The binder covers an exposed β-strand edge of peroxisomal Delta(3,5)-Delta(2,4)-dienoyl-CoA isomerase, together with the largely hydrophobic faces of the helices beside it. It is a 67-residue minibinder whose first strand pairs with that edge through backbone hydrogen bonds.

Target sequence: RKPVIASIHGACIGGGVDIVTACDVRYCTAEAYFSVKEVNLGIAADLGTLQRLPAIVGYGRAAELALTGRNFSGLEAKELGLVSKSFASKEDLDNGVTKIAEEIASKSPLAVVGTKAVLLKSRDLSVEQALDYVATWNSATLFSDDIKEAVSAHVHKRNPVFAKL

Starting binder sequence: GISENIALIKIEPDKDDPDKPLLVTIITADDDDVSAEKVGDDWIIQILDNVFILGPADTEDMNIEQQ

Predicted complex (target, then binder):
């Protein structure tokens, strides 16, 4: 329902990768390190990484990481597309994630929930089917108080104040 | 505030427990999309539609907390 942000500093290995790949968006420090280490333990990763990582970084990168079990840095995680940004320090990470979270929290909660629902649903649908879902979602929310507040705030040159869900 | 509209999962070193150097902190309001609960020796973590059952071997290196 609401967005889930992963904020990663230090080690993110094994089960850690399973957890963060289940989040909507990820950020880390450059010095963070990651590993899909299960192959090093003689097992296949079984908590979701093998299912989710290919959709995030692509099959080829996911296979190289999962089959080698190698460590990779937060800087490389950004290059691979696992995280949206790497930060130079934990302080920069904490401040940056707070700012991003505040930006999302300032939006219409209905629009945020709807955007996420469409993104998640679209992973299992064709583009045409997903667009039909968007149309259904929007028709259910078209006359919401949030749309009225957004227009009023724009006309009056102020920041909108949306009701909580 | 932020926890009402956003769930945050922090992964960072646990400075207070050198035997478990990884701290996984789940920061959320009461929300069905993200939760963590200890049941016996296992942790049950829900993230969206994903449910993780983490036994002692899975949590050997980590502490889990919810704020």
């Amino acid at each position: 329902r609401k967005p889930v942000i992963a904020s990663i500093h230090g080690a993110c290995i094994g089960g850690g990768v399973d957890i963060v790949t289940a989040c909507d968006v990820r950020y880390c420090t450059a010095e963070a390190y990651f590993s899909v280490k299960e192959v090093n333990l003689g097992i296949a990763a079984d908590l979701g990484t093998l299912q989710r990582l290919p959709a995030i970084v692509g099959y080829g990168r996911a296979a190289e990481l999962a089959l080698t079990g190698r460590n990779f840095s937060g800087l490389e995680a950004k290059e691979l597309g696992l995280v949206s940004k790497s930060f130079a320090s934990k302080e920069d990470l904490d401040n940056g994630v707070t700012k991003i979270a505040e930006e999302i929290a300032s939006k219409s909660p209905l629009a945020v929930v709807g955007t996420k629902a469409v993104l998640l649903k679209s992973r299992d649908l064709s583009v045409e089917q997903a667009l039909d879902y968007v149309a259904t979602w929007n028709s259910a929310t078209l006359f919401s108080d949030d749309i009225k507040e957004a227009v009023s705030a724009h006309v009056h040159k102020r920041n909108p104040v949306f009701a909580k869900l | 505030g932020i926890s009402e509209n956003i769930a945050l999962i922090k992964i960072e070193p646990d400075k207070d427990d050198p035997d478990k150097p990884l701290l996984v902190t789940i920061i959320t309001a009461d929300d069905d999309d993200v939760s963590a609960e200890k049941v016996g020796d296992d942790w049950i973590i829900q993230i969206l539609d994903n449910v993780f059952i983490l036994g002692p071997a899975d949590t050997e290196d980590m502490n889990i907390e919810q704020q």

All structures and outcomes here come from computation, and none from experiment. Each variant makes one edit to the binder and is compared with the parent sequence, the best design up to that point.

Glu4→Asp shortens a loop residue that forms a salt bridge with target Lys164. The variant ranks about the same and is not kept. Aspartate preserves the bridge, so either length of acid seems to serve.

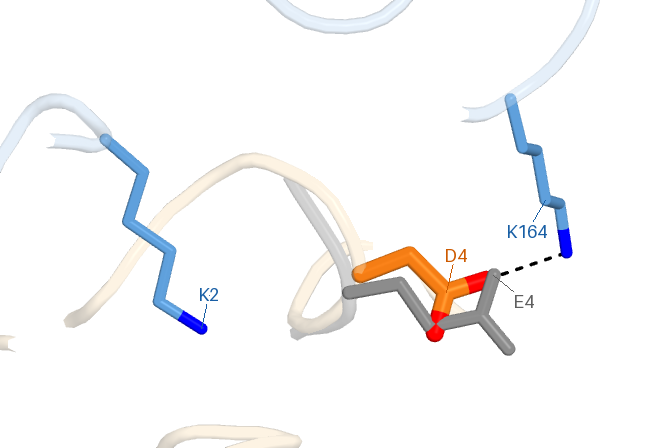
Glu4→Asp near target Lys2 and Lys164, with the old side chain gray, the new one orange and target residues blue. In every panel, a dashed line is a polar contact in that particular model; only those that persist from model to model count as bonds in the text.

Pro13→Tyr replaces the loop proline that rests on target His9 and Gly10. The edit is expected to hurt and is dropped. Tyrosine cannot be placed reliably, so the reason is uncertain; proline's rigidity may steady the end of the first strand.

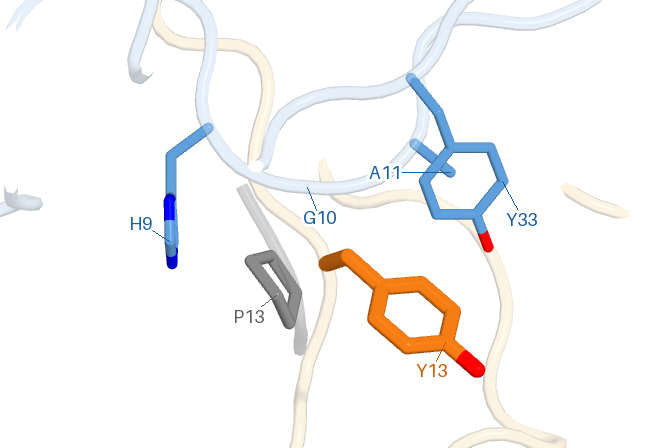
Pro13→Tyr with target His9, Gly10, Ala11 and Tyr33.

Leu8→Met alters a first-strand residue lying against target Ile5. Predicted binding is essentially unchanged, and leucine stays. Methionine touches target Val97 instead, apparently an even trade of hydrophobic contacts.

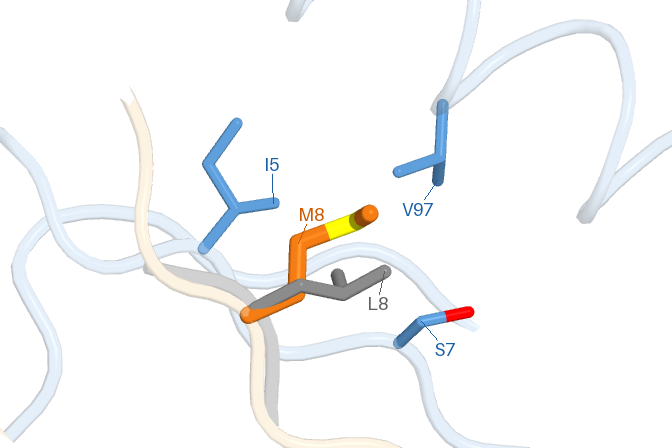
Leu8→Met beside target Ile5, Ser7 and Val97.

Leu22→Gln, on the second strand, replaces a side chain that touches only target Ala11. This variant is a better predicted binder and becomes the parent sequence. Glutamine lies along target Ala11, Cys12 and Ile13 and hydrogen-bonds to the Ile13 backbone. Binder Val24, Leu54 and Met62 also gain contacts with target Ile19, Leu47 and Gly15, respectively. A longer, unbranched side chain probably fits this stretch better and lets its neighbours settle.

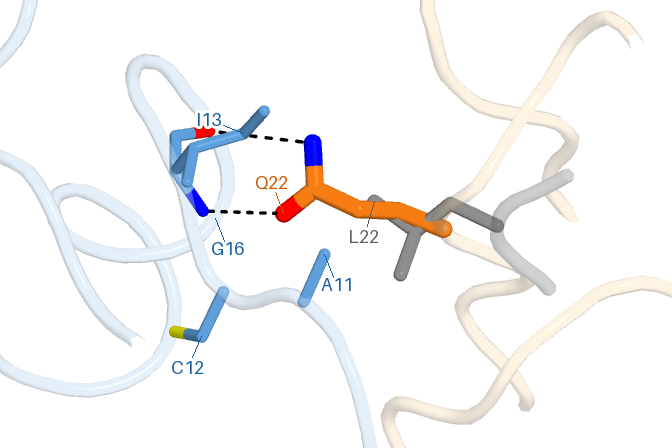
Leu22→Gln with target Ala11, Cys12, Ile13 and Gly16.

Pro13→His returns to the proline over target His9 and Gly10. The variant ranks far lower, and proline remains. Like tyrosine, histidine has no dependable modelled position, which suggests, without showing why, that bulky aromatic rings suit this loop poorly.

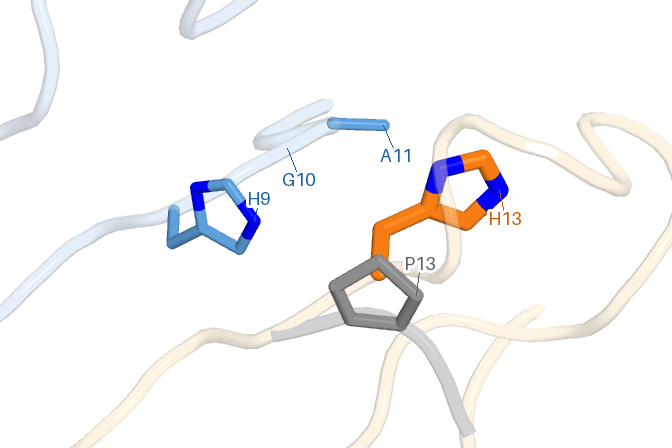
Pro13→His near target His9, Gly10 and Ala11.

Leu54→Val trims a fifth-strand residue in contact with target Leu47. The result is expected to be a weaker binder and is set aside. Valine only grazes Leu47, and binder Phe52 and Met62 lose target Ile19. New contacts with target Arg52 and Ile13 apparently do not repay that lost packing.

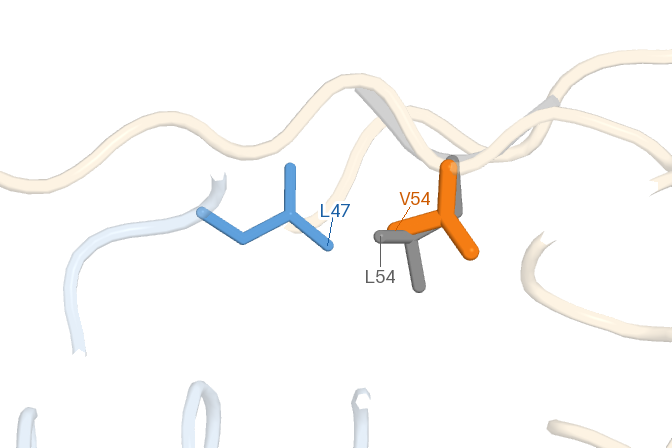
Leu54→Val beside target Leu47.

Asp30→Lys reverses the charge of a loop residue salt-bridged to target Lys2. The ranking hardly moves, and aspartate stays. Lysine finds no lasting partner, so the bridge probably contributes little, as is common for exposed ion pairs.

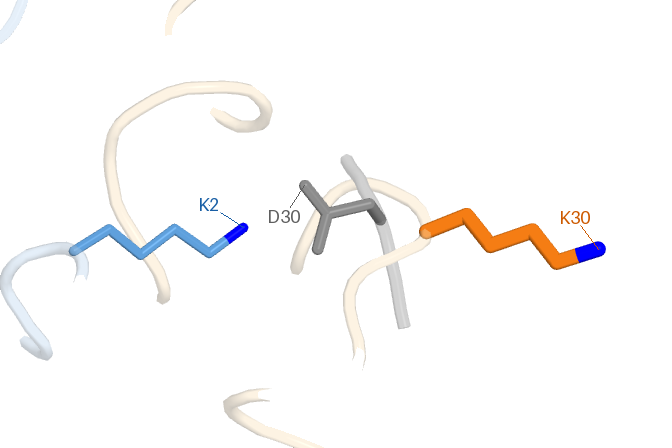
Asp30→Lys with target Lys2.

Phe52→Leu removes a fifth-strand ring that touches target Asp18, Ile19, Ala22 and Leu47. The edit is expected to help and is carried forward. Leucine retains only Asp18 and Ile19, while binder Ile45 now reaches target Ile19. The smaller side chain may let the binder's sheet sit more snugly on this helix.

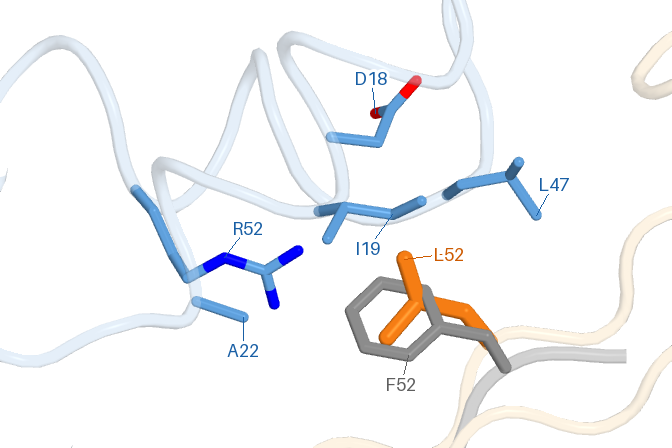
Phe52→Leu among target Asp18, Ile19, Ala22, Leu47 and Arg52.

Asp33→Tyr changes a loop residue that touches target Arg1 and hydrogen-bonds to the backbone of target Lys2. The variant ranks level with the parent sequence, which stands. Tyrosine keeps both interactions and adds packing against Lys2, while binder Leu48 meets target Lys116. Extra contact at this rim seems to count for little.

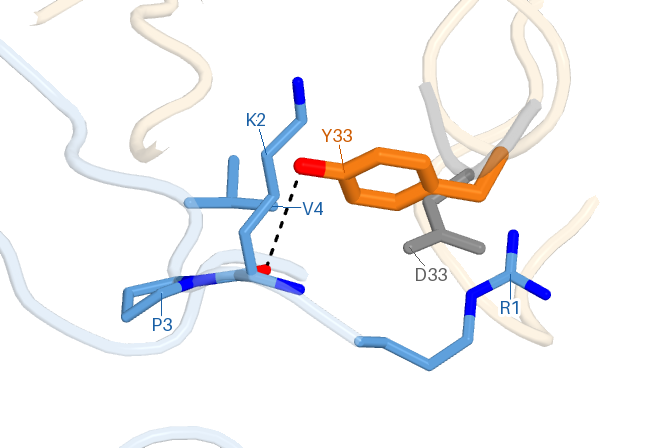
Asp33→Tyr along target Arg1, Lys2, Pro3 and Val4.

Lys10→His removes a first-strand positive charge close to target Lys90. No real change in binding is predicted, and lysine is retained. Histidine leans on target Ser7; the repulsion it relieves is presumably mild between flexible lysines.

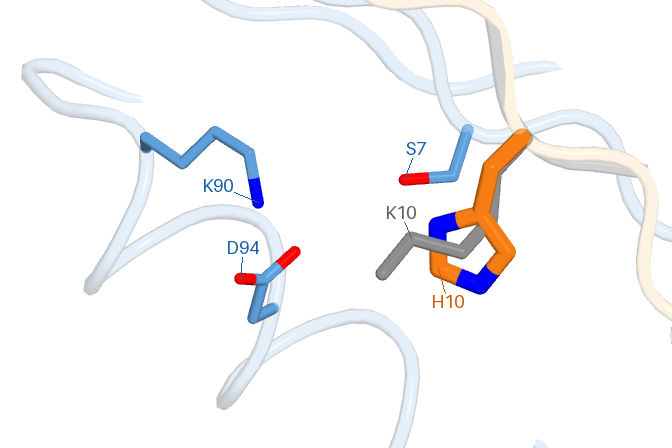
Lys10→His near target Ser7, Lys90 and Asp94.

Ser3→Pro edits an N-terminal loop residue that merely brushes target Lys2. The variant ranks higher and takes over as the parent sequence. Proline sits against Ala101, Glu102 and Ala105 of a target helix, where its ring plausibly supplies nonpolar surface while stiffening the binder's tail.

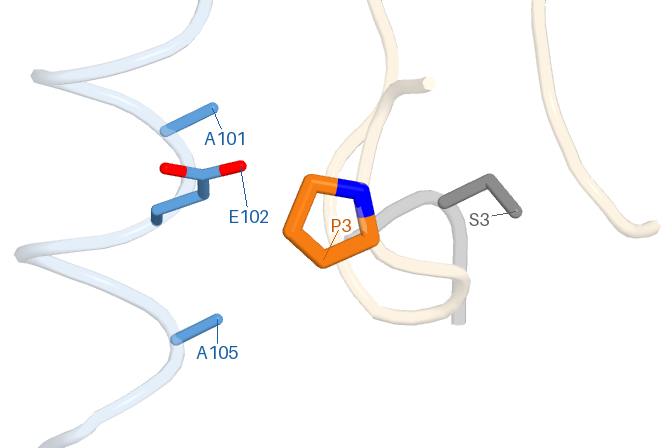
Ser3→Pro with target Ala101, Glu102 and Ala105.

Ile47→Leu moves the branch point of a fourth-strand side chain nestled among target Val4, Ile19 and Ala22. This is a much poorer predicted binder, so isoleucine stays. Leucine holds only Ala22, binder Ile9 loses target Ile19, and binder Asp30 loses its salt bridge. Despite contacts gained elsewhere with target Leu47, this patch appears to need isoleucine's shape as well as its hydrophobicity.

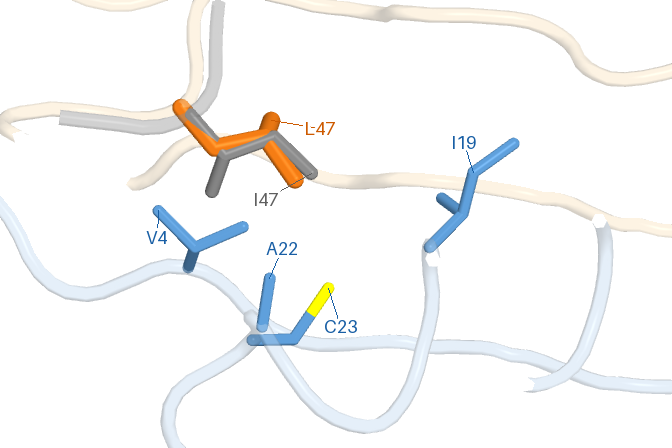
Ile47→Leu among target Val4, Ile19, Ala22 and Cys23.

Ile6→Trp enlarges the loop residue set among target Pro3, Ile5, Ala101 and Ile104. The variant ranks lower and is discarded. Tryptophan misses Ile104, and the binder's own Pro3 comes off the target helix. The large ring probably displaces the tail, outweighing gains elsewhere at target Arg1 and Cys23.

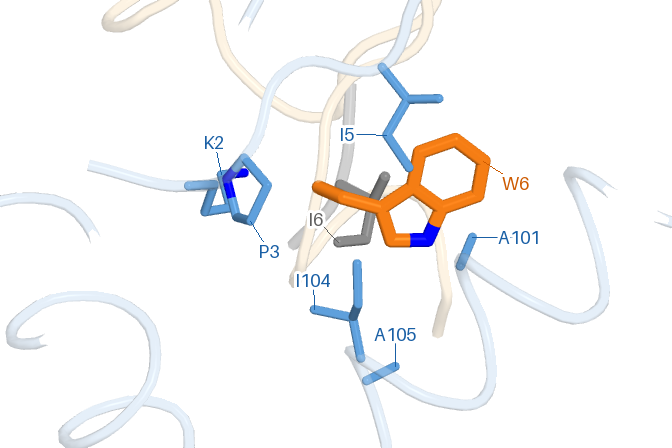
Ile6→Trp with target Pro3, Ile5, Ala101, Ile104 and Ala105.

Leu48→Ile reshapes a loop residue touching target Arg1 and Val4. The edit is expected to be neutral and is not adopted. Isoleucine contacts target Val4 and Lys116, and binder Asn50 gains packing on target Arg52, but binder Ile47 loses Val4. These shifts may cancel.

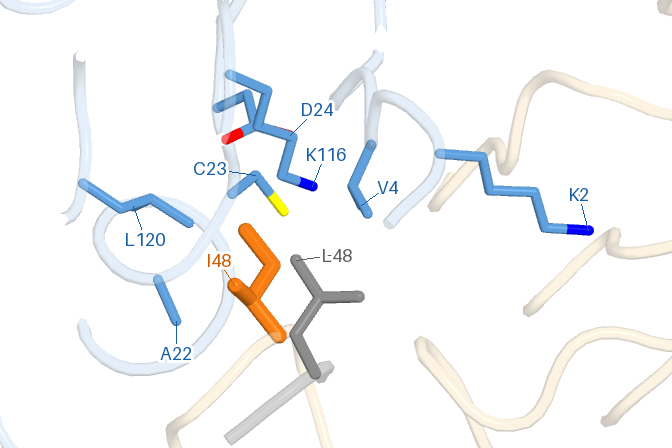
Leu48→Ile near target Val4, Asp24, Lys116 and Leu120.

Gln22→Met replaces the amide that lines target Ala11, Cys12 and Ile13 and bonds to the Ile13 backbone. The two designs rank about equally, and glutamine remains. Methionine covers the same residues without the hydrogen bond, while binder Leu54 and Asp58 pick up target Leu47. Reach and shape may therefore matter more here than the bond.

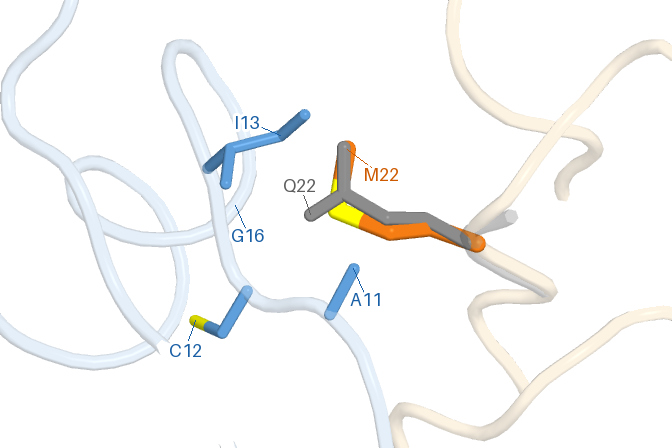
Gln22→Met beside target Ala11, Cys12, Ile13 and Gly16.

Gln22→Leu puts the starting residue back where glutamine spans target Ala11 to Ile13. The variant is expected to be a far weaker binder and is dropped. Leucine again reaches only Ala11, and binder Met62 loses target Ile19, supporting the inference that this site prefers a long, unbranched chain.

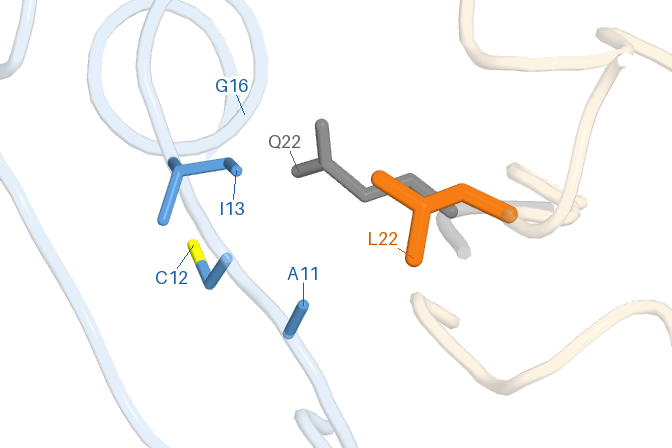
Gln22→Leu with target Ala11, Cys12, Ile13 and Gly16.

Leu48→Thr puts a small polar residue in place of the leucine against target Arg1 and Val4. Expected to be a stronger binder, this variant becomes the parent sequence. Threonine touches and hydrogen-bonds to target Lys116. Nearby, binder Asp49 gains a salt bridge with target Arg123, and binder Ile47 and Asn50 gain packing on target Cys23 and Arg52, respectively. Since isoleucine also reaches Lys116 without benefit, the hydroxyl and the resettled loop are the likelier causes.

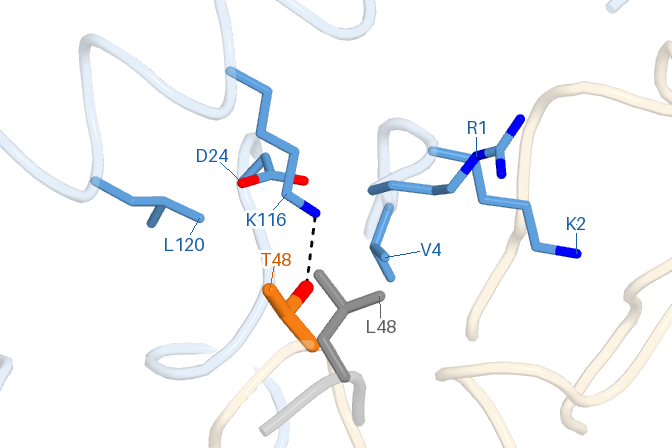
Leu48→Thr near target Arg1, Val4, Asp24 and Lys116.

Ile45→Asn places an amide at the fourth-strand position that contacts target Ile19. The variant ranks far lower, leaving the parent sequence in place. Asparagine makes no stable contact, binder Ile47 loses target Val4 and Ile19, and binder Thr28 loses its hydrogen bond to target Lys2. New polar links elsewhere, to target Asp94 and Cys12, seem unable to compensate for a loosened hydrophobic centre.

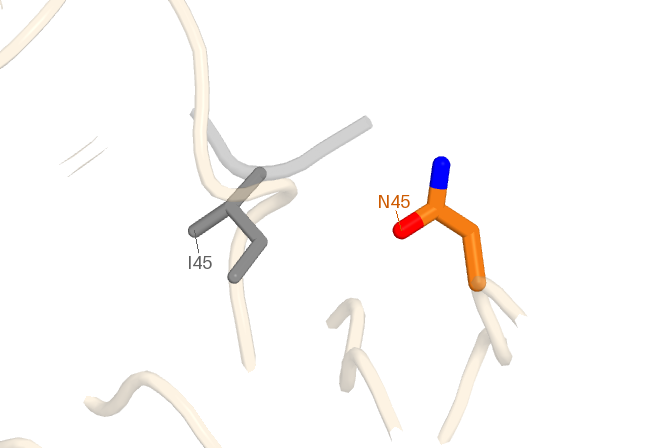
Ile45→Asn, with the old binder laid onto the new pose and no target residue close enough to draw.

The best design overall combines Ser3→Pro, Leu22→Gln, Leu48→Thr and Phe52→Leu. It ranks far higher than the start, and its interface is predicted with confidence.

Final binder sequence: GIPENIALIKIEPDKDDPDKPQLVTIITADDDDVSAEKVGDDWIIQITDNVLILGPADTEDMNIEQQ

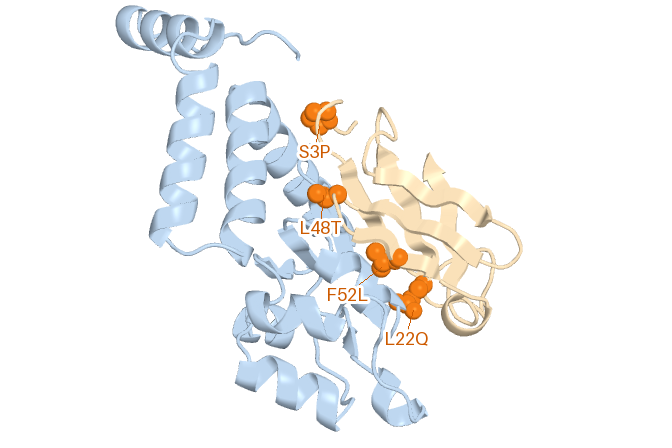
The final complex, with the target pale blue, the binder pale orange and side chains that differ from the start as orange spheres.

The predictions favor a binder that pairs its backbone at positions 7, 9 and 11 with the target's strand edge and surrounds target Ile19 with well-fitted aliphatic side chains. That means isoleucine at binder positions 45 and 47, and leucine over phenylalanine at 52 and over valine at 54. Around this centre, they favor a long, unbranched glutamine or methionine at 22, proline at 3 against the target helix, and threonine at 48 within hydrogen-bonding reach of target Lys116.

Binder positions 4, 8, 10, 30 and 33 tolerate the substitutions tried, including several changes of charge. The predictions disfavor aromatic replacements for Pro13, tryptophan in place of Ile6, leucine at 22 or 47, and a polar amide at 45.